Engineer: The target is a DUF2786 domain-containing protein from Pseudonocardiaceae.

Target sequence: MTTIVHTDVGPWVLAARAEGPMAALSLLAAGVLPGLVPFGRGGFAVVPAQVLADGAHVWLDGVRVDRGREQAVGEARVDDGLLLILRHPRVVGADVNRDNWYEWHVGVLRVRLELSEGLLHNCVDYLGWRDCGDSTILRQQLVKSALAEVLTEHLEVRAVLTGGLLAAPALAHLHRQISEADHQLLRLLGASGFTAAGVGQTVYVSELLADAYTPAEVP

Starting minibinder: MTYREKLARLAERYLEEMIAIVREGARATDPEEKERLARKMEELFREEYREMQALYAAKKNGGDDD

Analyst: All structures and outcomes here are a model's predictions, plausible but unverified by experiment.

Engineer: The first mutant combines A11->M and F45->M. Binder A11, in helix 1, rests against target L151 and T152, while F45, in helix 2, touches target T3. Does the pair weaken or strengthen the grip?

Analyst: It weakens the predicted grip, so the starting design remains the parent. The model cannot place this mutant reliably. Methionine may crowd the space alanine fits, but either mutation could be responsible.

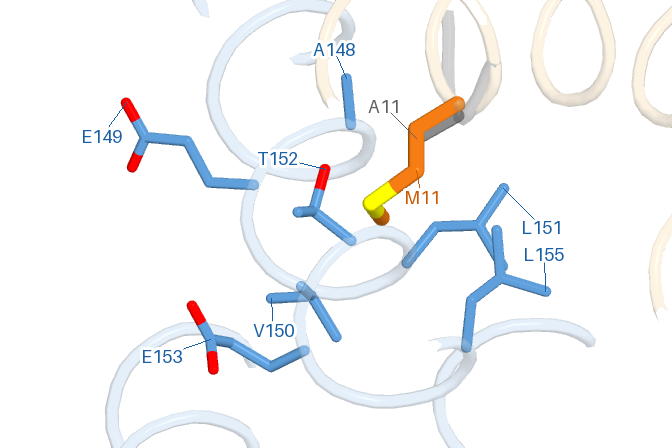
A11->M laid onto the parent's pose near target L151 and T152, with the old side chain gray, the new one orange and target residues blue. Dashes in these pictures mark polar contacts in a single prediction; the description keeps to bonds found in a majority of the models.

Engineer: In helix 1, V22 lies against target V124 and D125, and R23 has no lasting contact. Should V22->S with R23->K be avoided?

Analyst: No, the pair boosts predicted binding, and this mutant becomes the parent. S22 hydrogen-bonds to target D125. K23 lies against target W129, hydrogen-bonds to its backbone and forms a salt bridge with target D131. Polar partners seem to suit this acidic patch, though neither mutation can be credited alone.

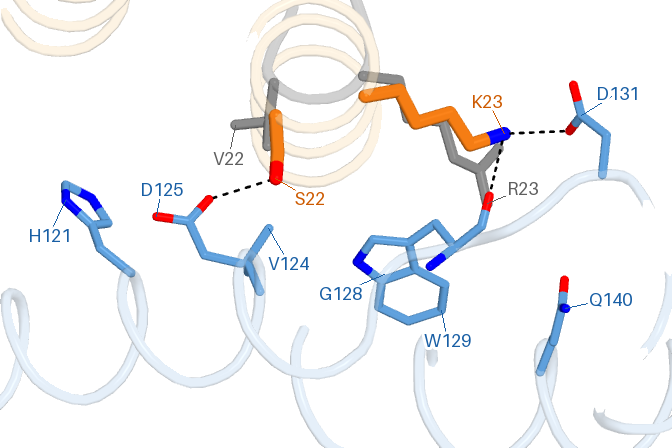
V22->S and R23->K with target V124, D125, W129 and D131.

Engineer: Binder L15 nestles against target K144, L147 and A148, while R46 grazes target H6. Would a mutant with L15->E and R46->E outcompete the parent?

Analyst: No, it is predicted to lose by a wide margin, and no dependable binding pose emerges. Burying a charge where leucine meets nonpolar surface is a likely cost, although the charge reversal at 46 may contribute.

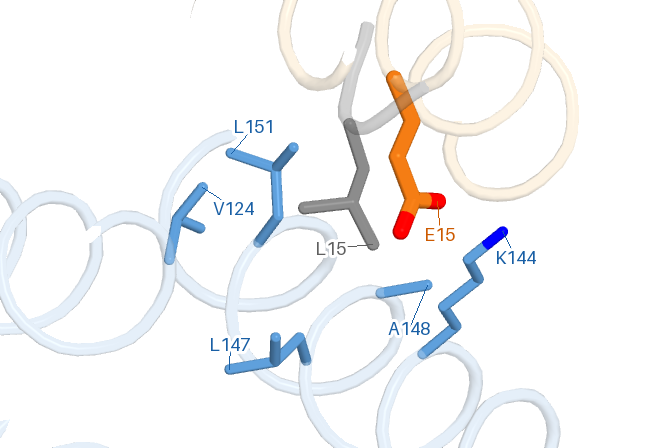
L15->E overlaid on the parent's pose beside target K144, L147 and A148.

Engineer: True or false: L15->Y alone, replacing that same leucine against target K144, L147 and A148, strengthens binding.

Analyst: False; predicted binding gets far weaker, again without a reliable pose. Tyrosine is larger and more polar than leucine, so this patch probably prefers a medium-sized aliphatic side chain.

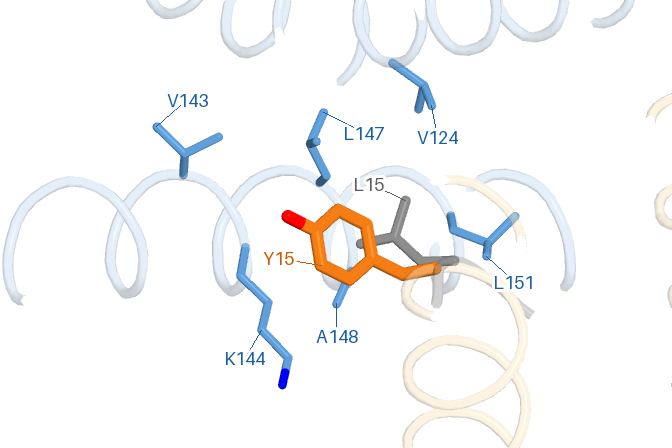
L15->Y among target K144, L147, A148 and L151.

Engineer: Binder E16 forms a salt bridge with target K144, and Q53, in helix 2, just brushes target T162. What do E16->K and Q53->V do to the grip?

Analyst: They weaken it greatly in the model, leaving the binder's placement uncertain. Lysine at 16 would plausibly repel target K144. Valine also suits helices less well than glutamine, so the blame may be shared.

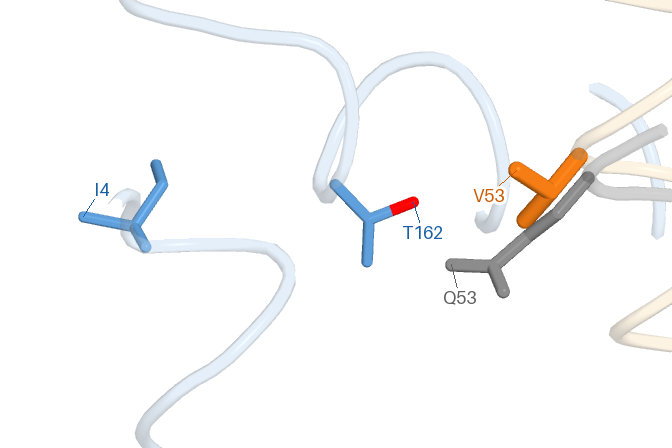
Q53->V with target I4 and T162.

Engineer: R50, in helix 2, makes only a glancing contact with target T3. Should R50->K be avoided?

Analyst: Not necessarily; it is predicted to be neutral, and the parent keeps R50. K50 has no persistent target contact, while binder M18 picks up target L120. Swapping one positive residue for another at the periphery probably matters little.

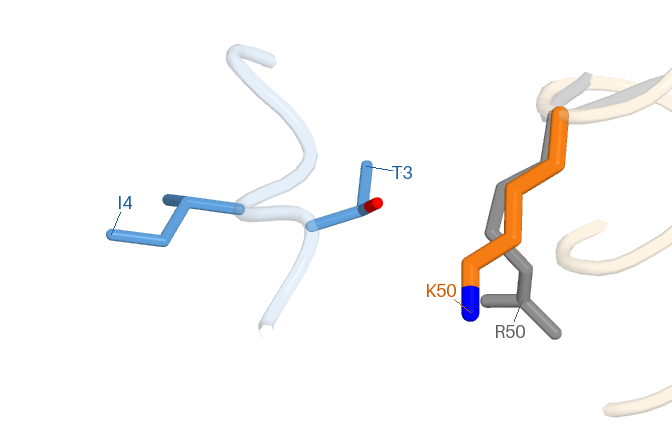
R50->K near target T3 and I4.

Engineer: In helix 1, R4 forms salt bridges with target E153 and E156, and L10 leans on target L155. Would R4->Y with L10->Y outcompete the parent?

Analyst: No, it is expected to lose. Y4 only skims target E156, and Y10 only skims target L155, though binder F45 gains contact with target I4. Losing the salt bridges and the leucine's packing could each explain the drop.

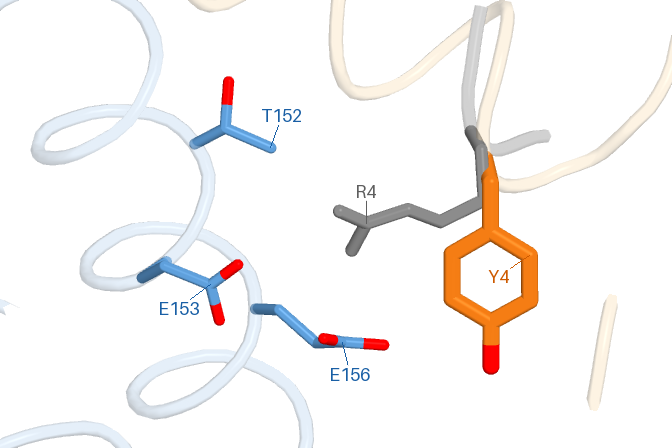
R4->Y beside target T152, E153 and E156.

Engineer: Binder L7 sits against target T152, L155 and E156, and R50 still grazes target T3. True or false: L7->M with R50->T strengthens binding.

Analyst: False; modelled binding gets weaker. M7 keeps only target L155, T50 has no stable contact, and binder R4 loses its salt bridge to target E156. Branched leucine may fill this site better than methionine, but the two mutations are not separated.

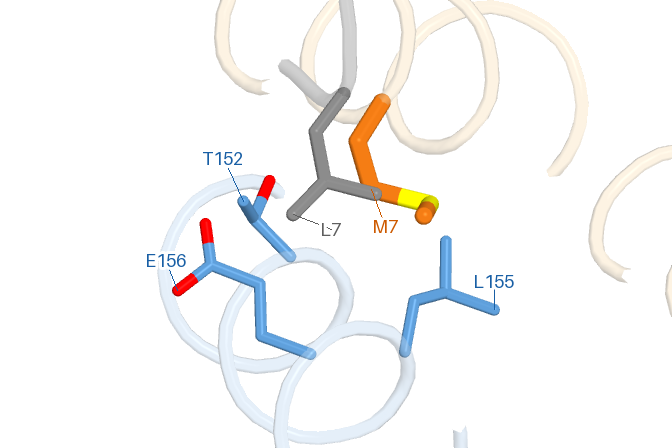
L7->M with target T152, L155 and E156.

Engineer: Y56, late in helix 2, rests on target A159 and V160. Does Y56->F loosen or tighten the grip?

Analyst: It loosens the predicted grip. F56 keeps target A159 but touches G163 instead of V160. Removing the hydroxyl may let the ring settle less favorably, though no lost hydrogen bond is evident and the contacts do not clearly explain the drop.

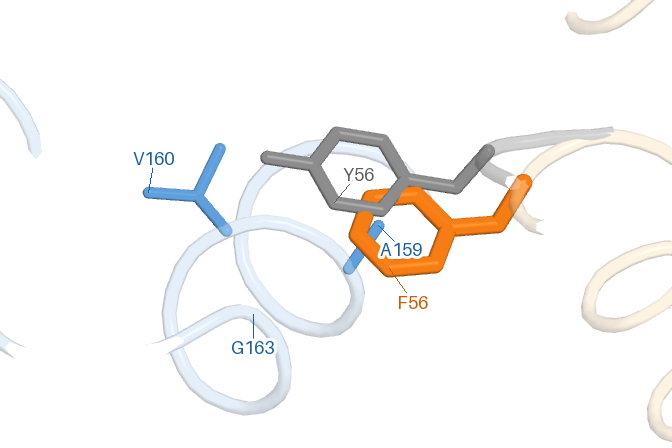
Y56->F near target A159, V160 and G163.

Engineer: In the current parent, F45 lies against target R17 and E117. Is F45->D a mutation to avoid?

Analyst: No, it boosts predicted binding greatly, and this mutant becomes the parent. D45 forms a salt bridge with target R17. Binder M18 also gains contact with target L120, and binder M41 with target H121. A small acid likely complements the arginine better than a bulky ring does, and may let neighboring side chains settle closer.

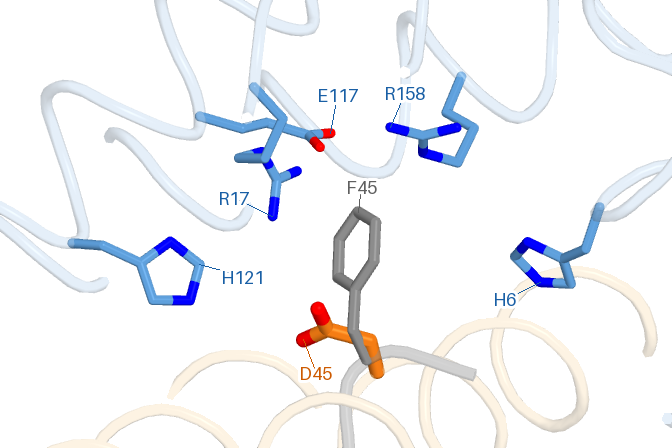
F45->D among target R17, E117, H121 and R158.

Engineer: Binder R4 now touches target T152 as well as pairing with E153 and E156, while binder E16 both lies against and pairs with target K144. Would R4->E with E16->P outcompete the parent?

Analyst: No, it is predicted to lose heavily, with no trustworthy pose. Glutamate at 4 would face two acids, while proline removes the charge at 16 and probably distorts helix 1. Either could be enough.

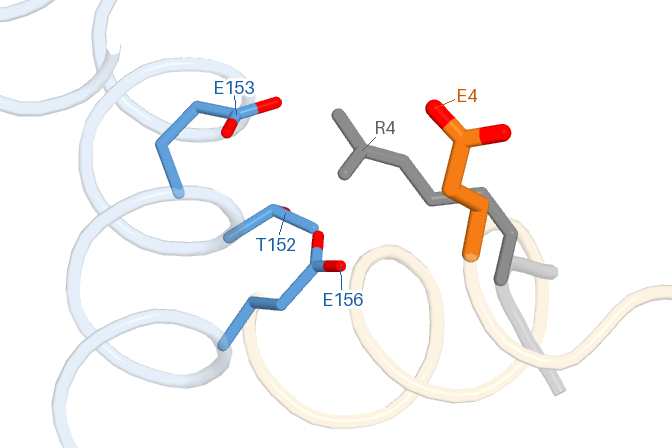
R4->E superimposed on the parent's pose beside target T152, E153 and E156.

Engineer: Binder L7 still contacts target T152, L155 and E156. True or false: L7->Y strengthens binding.

Analyst: False; computed binding falls sharply, and the model finds no convincing placement. The ring is probably too bulky for the space leucine occupies against this target helix.

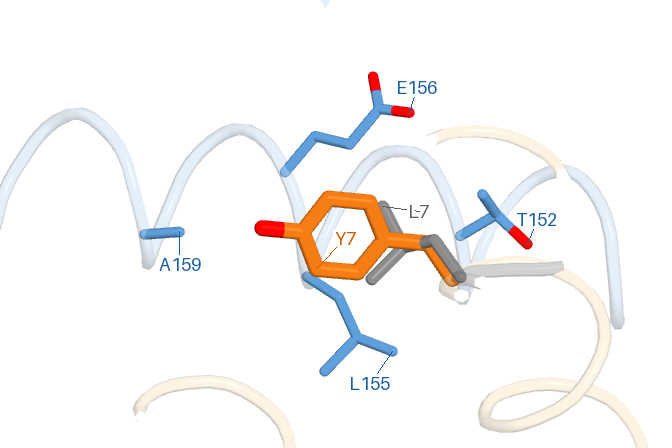
L7->Y with target T152, L155, E156 and A159.

Engineer: In helix 2, E48 lies against target L155, and K60 scarcely reaches target G163. Do E48->M and K60->L weaken or strengthen the grip?

Analyst: They strengthen the predicted grip, and both pass into the parent. M48 covers target L151 and L155, while L60 has no lasting contact. Binder D45 gains a hydrogen bond to target H121, and binder Y49 gains one to target R17. Binder M18 trades target L120 for L151, and binder L10 leaves target L155. Methionine plausibly suits two leucines better than glutamate does, but a contribution from L60 cannot be excluded.

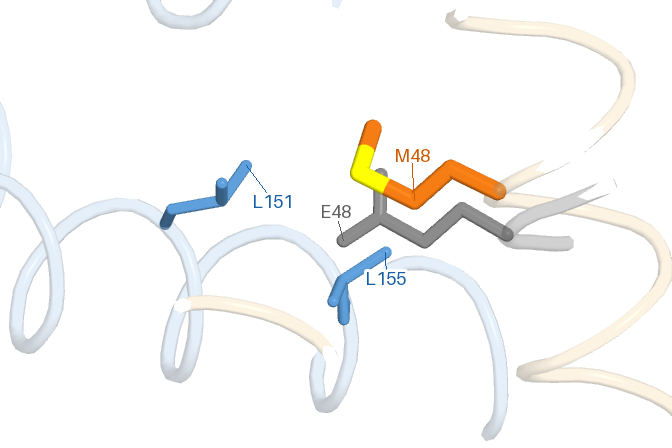
E48->M beside target L151 and L155.

Engineer: With L7 against target T152, L155 and E156, its neighbor A8 lightly touches target T152. Should L7->F with A8->D be avoided?

Analyst: Yes, predicted binding drops steeply. F7 keeps target L155 and E156 but loses T152, which D8 only grazes. Binder R4 also loses target T152, and binder Y49 loses hydrogen bonds to target R17 and R158. A ring at 7 may shift the whole binder, consistent with the tyrosine result, although aspartate could also unsettle helix 1.

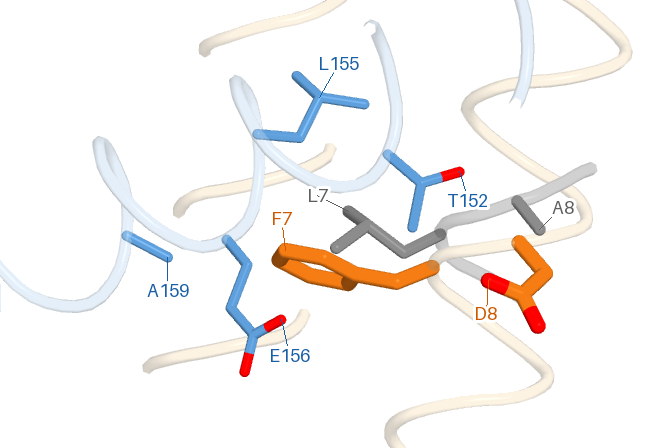
L7->F and A8->D near target T152, L155 and E156.

Engineer: Binder S22 hydrogen-bonds to target D125, and M52 fits against target L155, R158 and A159. Would S22->M with M52->I outcompete the parent?

Analyst: No, the model suggests it would lose. M22 touches target H121, V124 and D125 without the hydrogen bond, and I52 keeps target L155 and A159 but misses R158. Binder Y56 gains target V160, but binder R4 and M18 lose target T152 and L151 respectively, and the salt bridge from D45 to target R17 disappears. The added packing apparently cannot repay these losses, whichever mutation causes them.

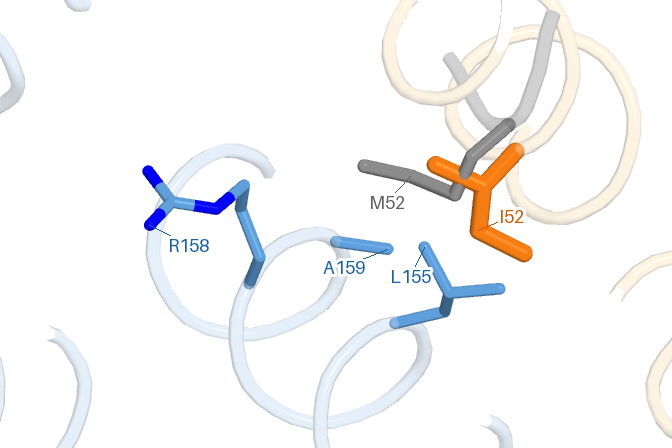
M52->I with target L155, R158 and A159.

Engineer: Which design is best overall?

Analyst: The one carrying V22->S, R23->K, F45->D, E48->M and K60->L. It is predicted to bind far better than the start, with a confidently modelled interface.

Final sequence: MTYREKLARLAERYLEEMIAISKEGARATDPEEKERLARKMEELDREMYREMQALYAAKLNGGDDD

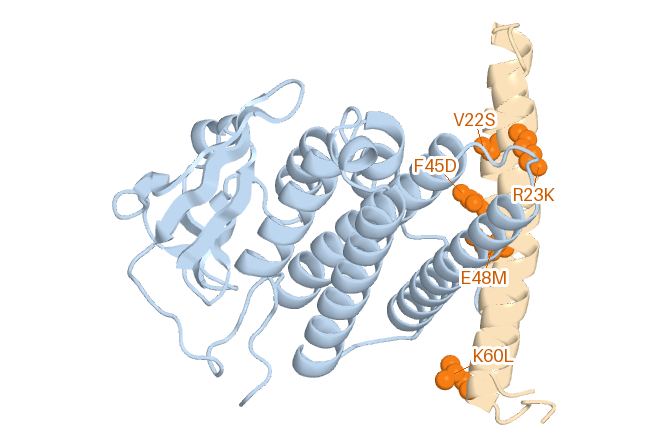
The whole final complex, with the target pale blue, the binder pale orange and side chains that differ from the start as orange spheres.

Engineer: What does this target want from a binder?

Analyst: The predictions favor a closely fitted nonpolar center along the target helix running through K144 to A159. Binder L7, A11 and L15 supply it from helix 1, along with M18 and I19, while M48, Y49, M52 and Y56 supply it from helix 2. Leucine fares best at 7 and 15, and tyrosine beats phenylalanine at 56.

Around that center, they favor matched polar partners. The clearest gain is a small acid at binder position 45, facing target R17. Binder R4 pairs with target E153, binder E16 with target K144, and binder S22 with target D125, while binder K23 rests on target W129. Support for these last four, as for A11, M48 and M52, comes only from contacts and paired mutations.

The predictions argue against aromatic rings at 7 and 15. Less certainly, they also disfavor extra bulk at 11, a charge at 15, charge reversals at 4 or 16, and proline within helix 1.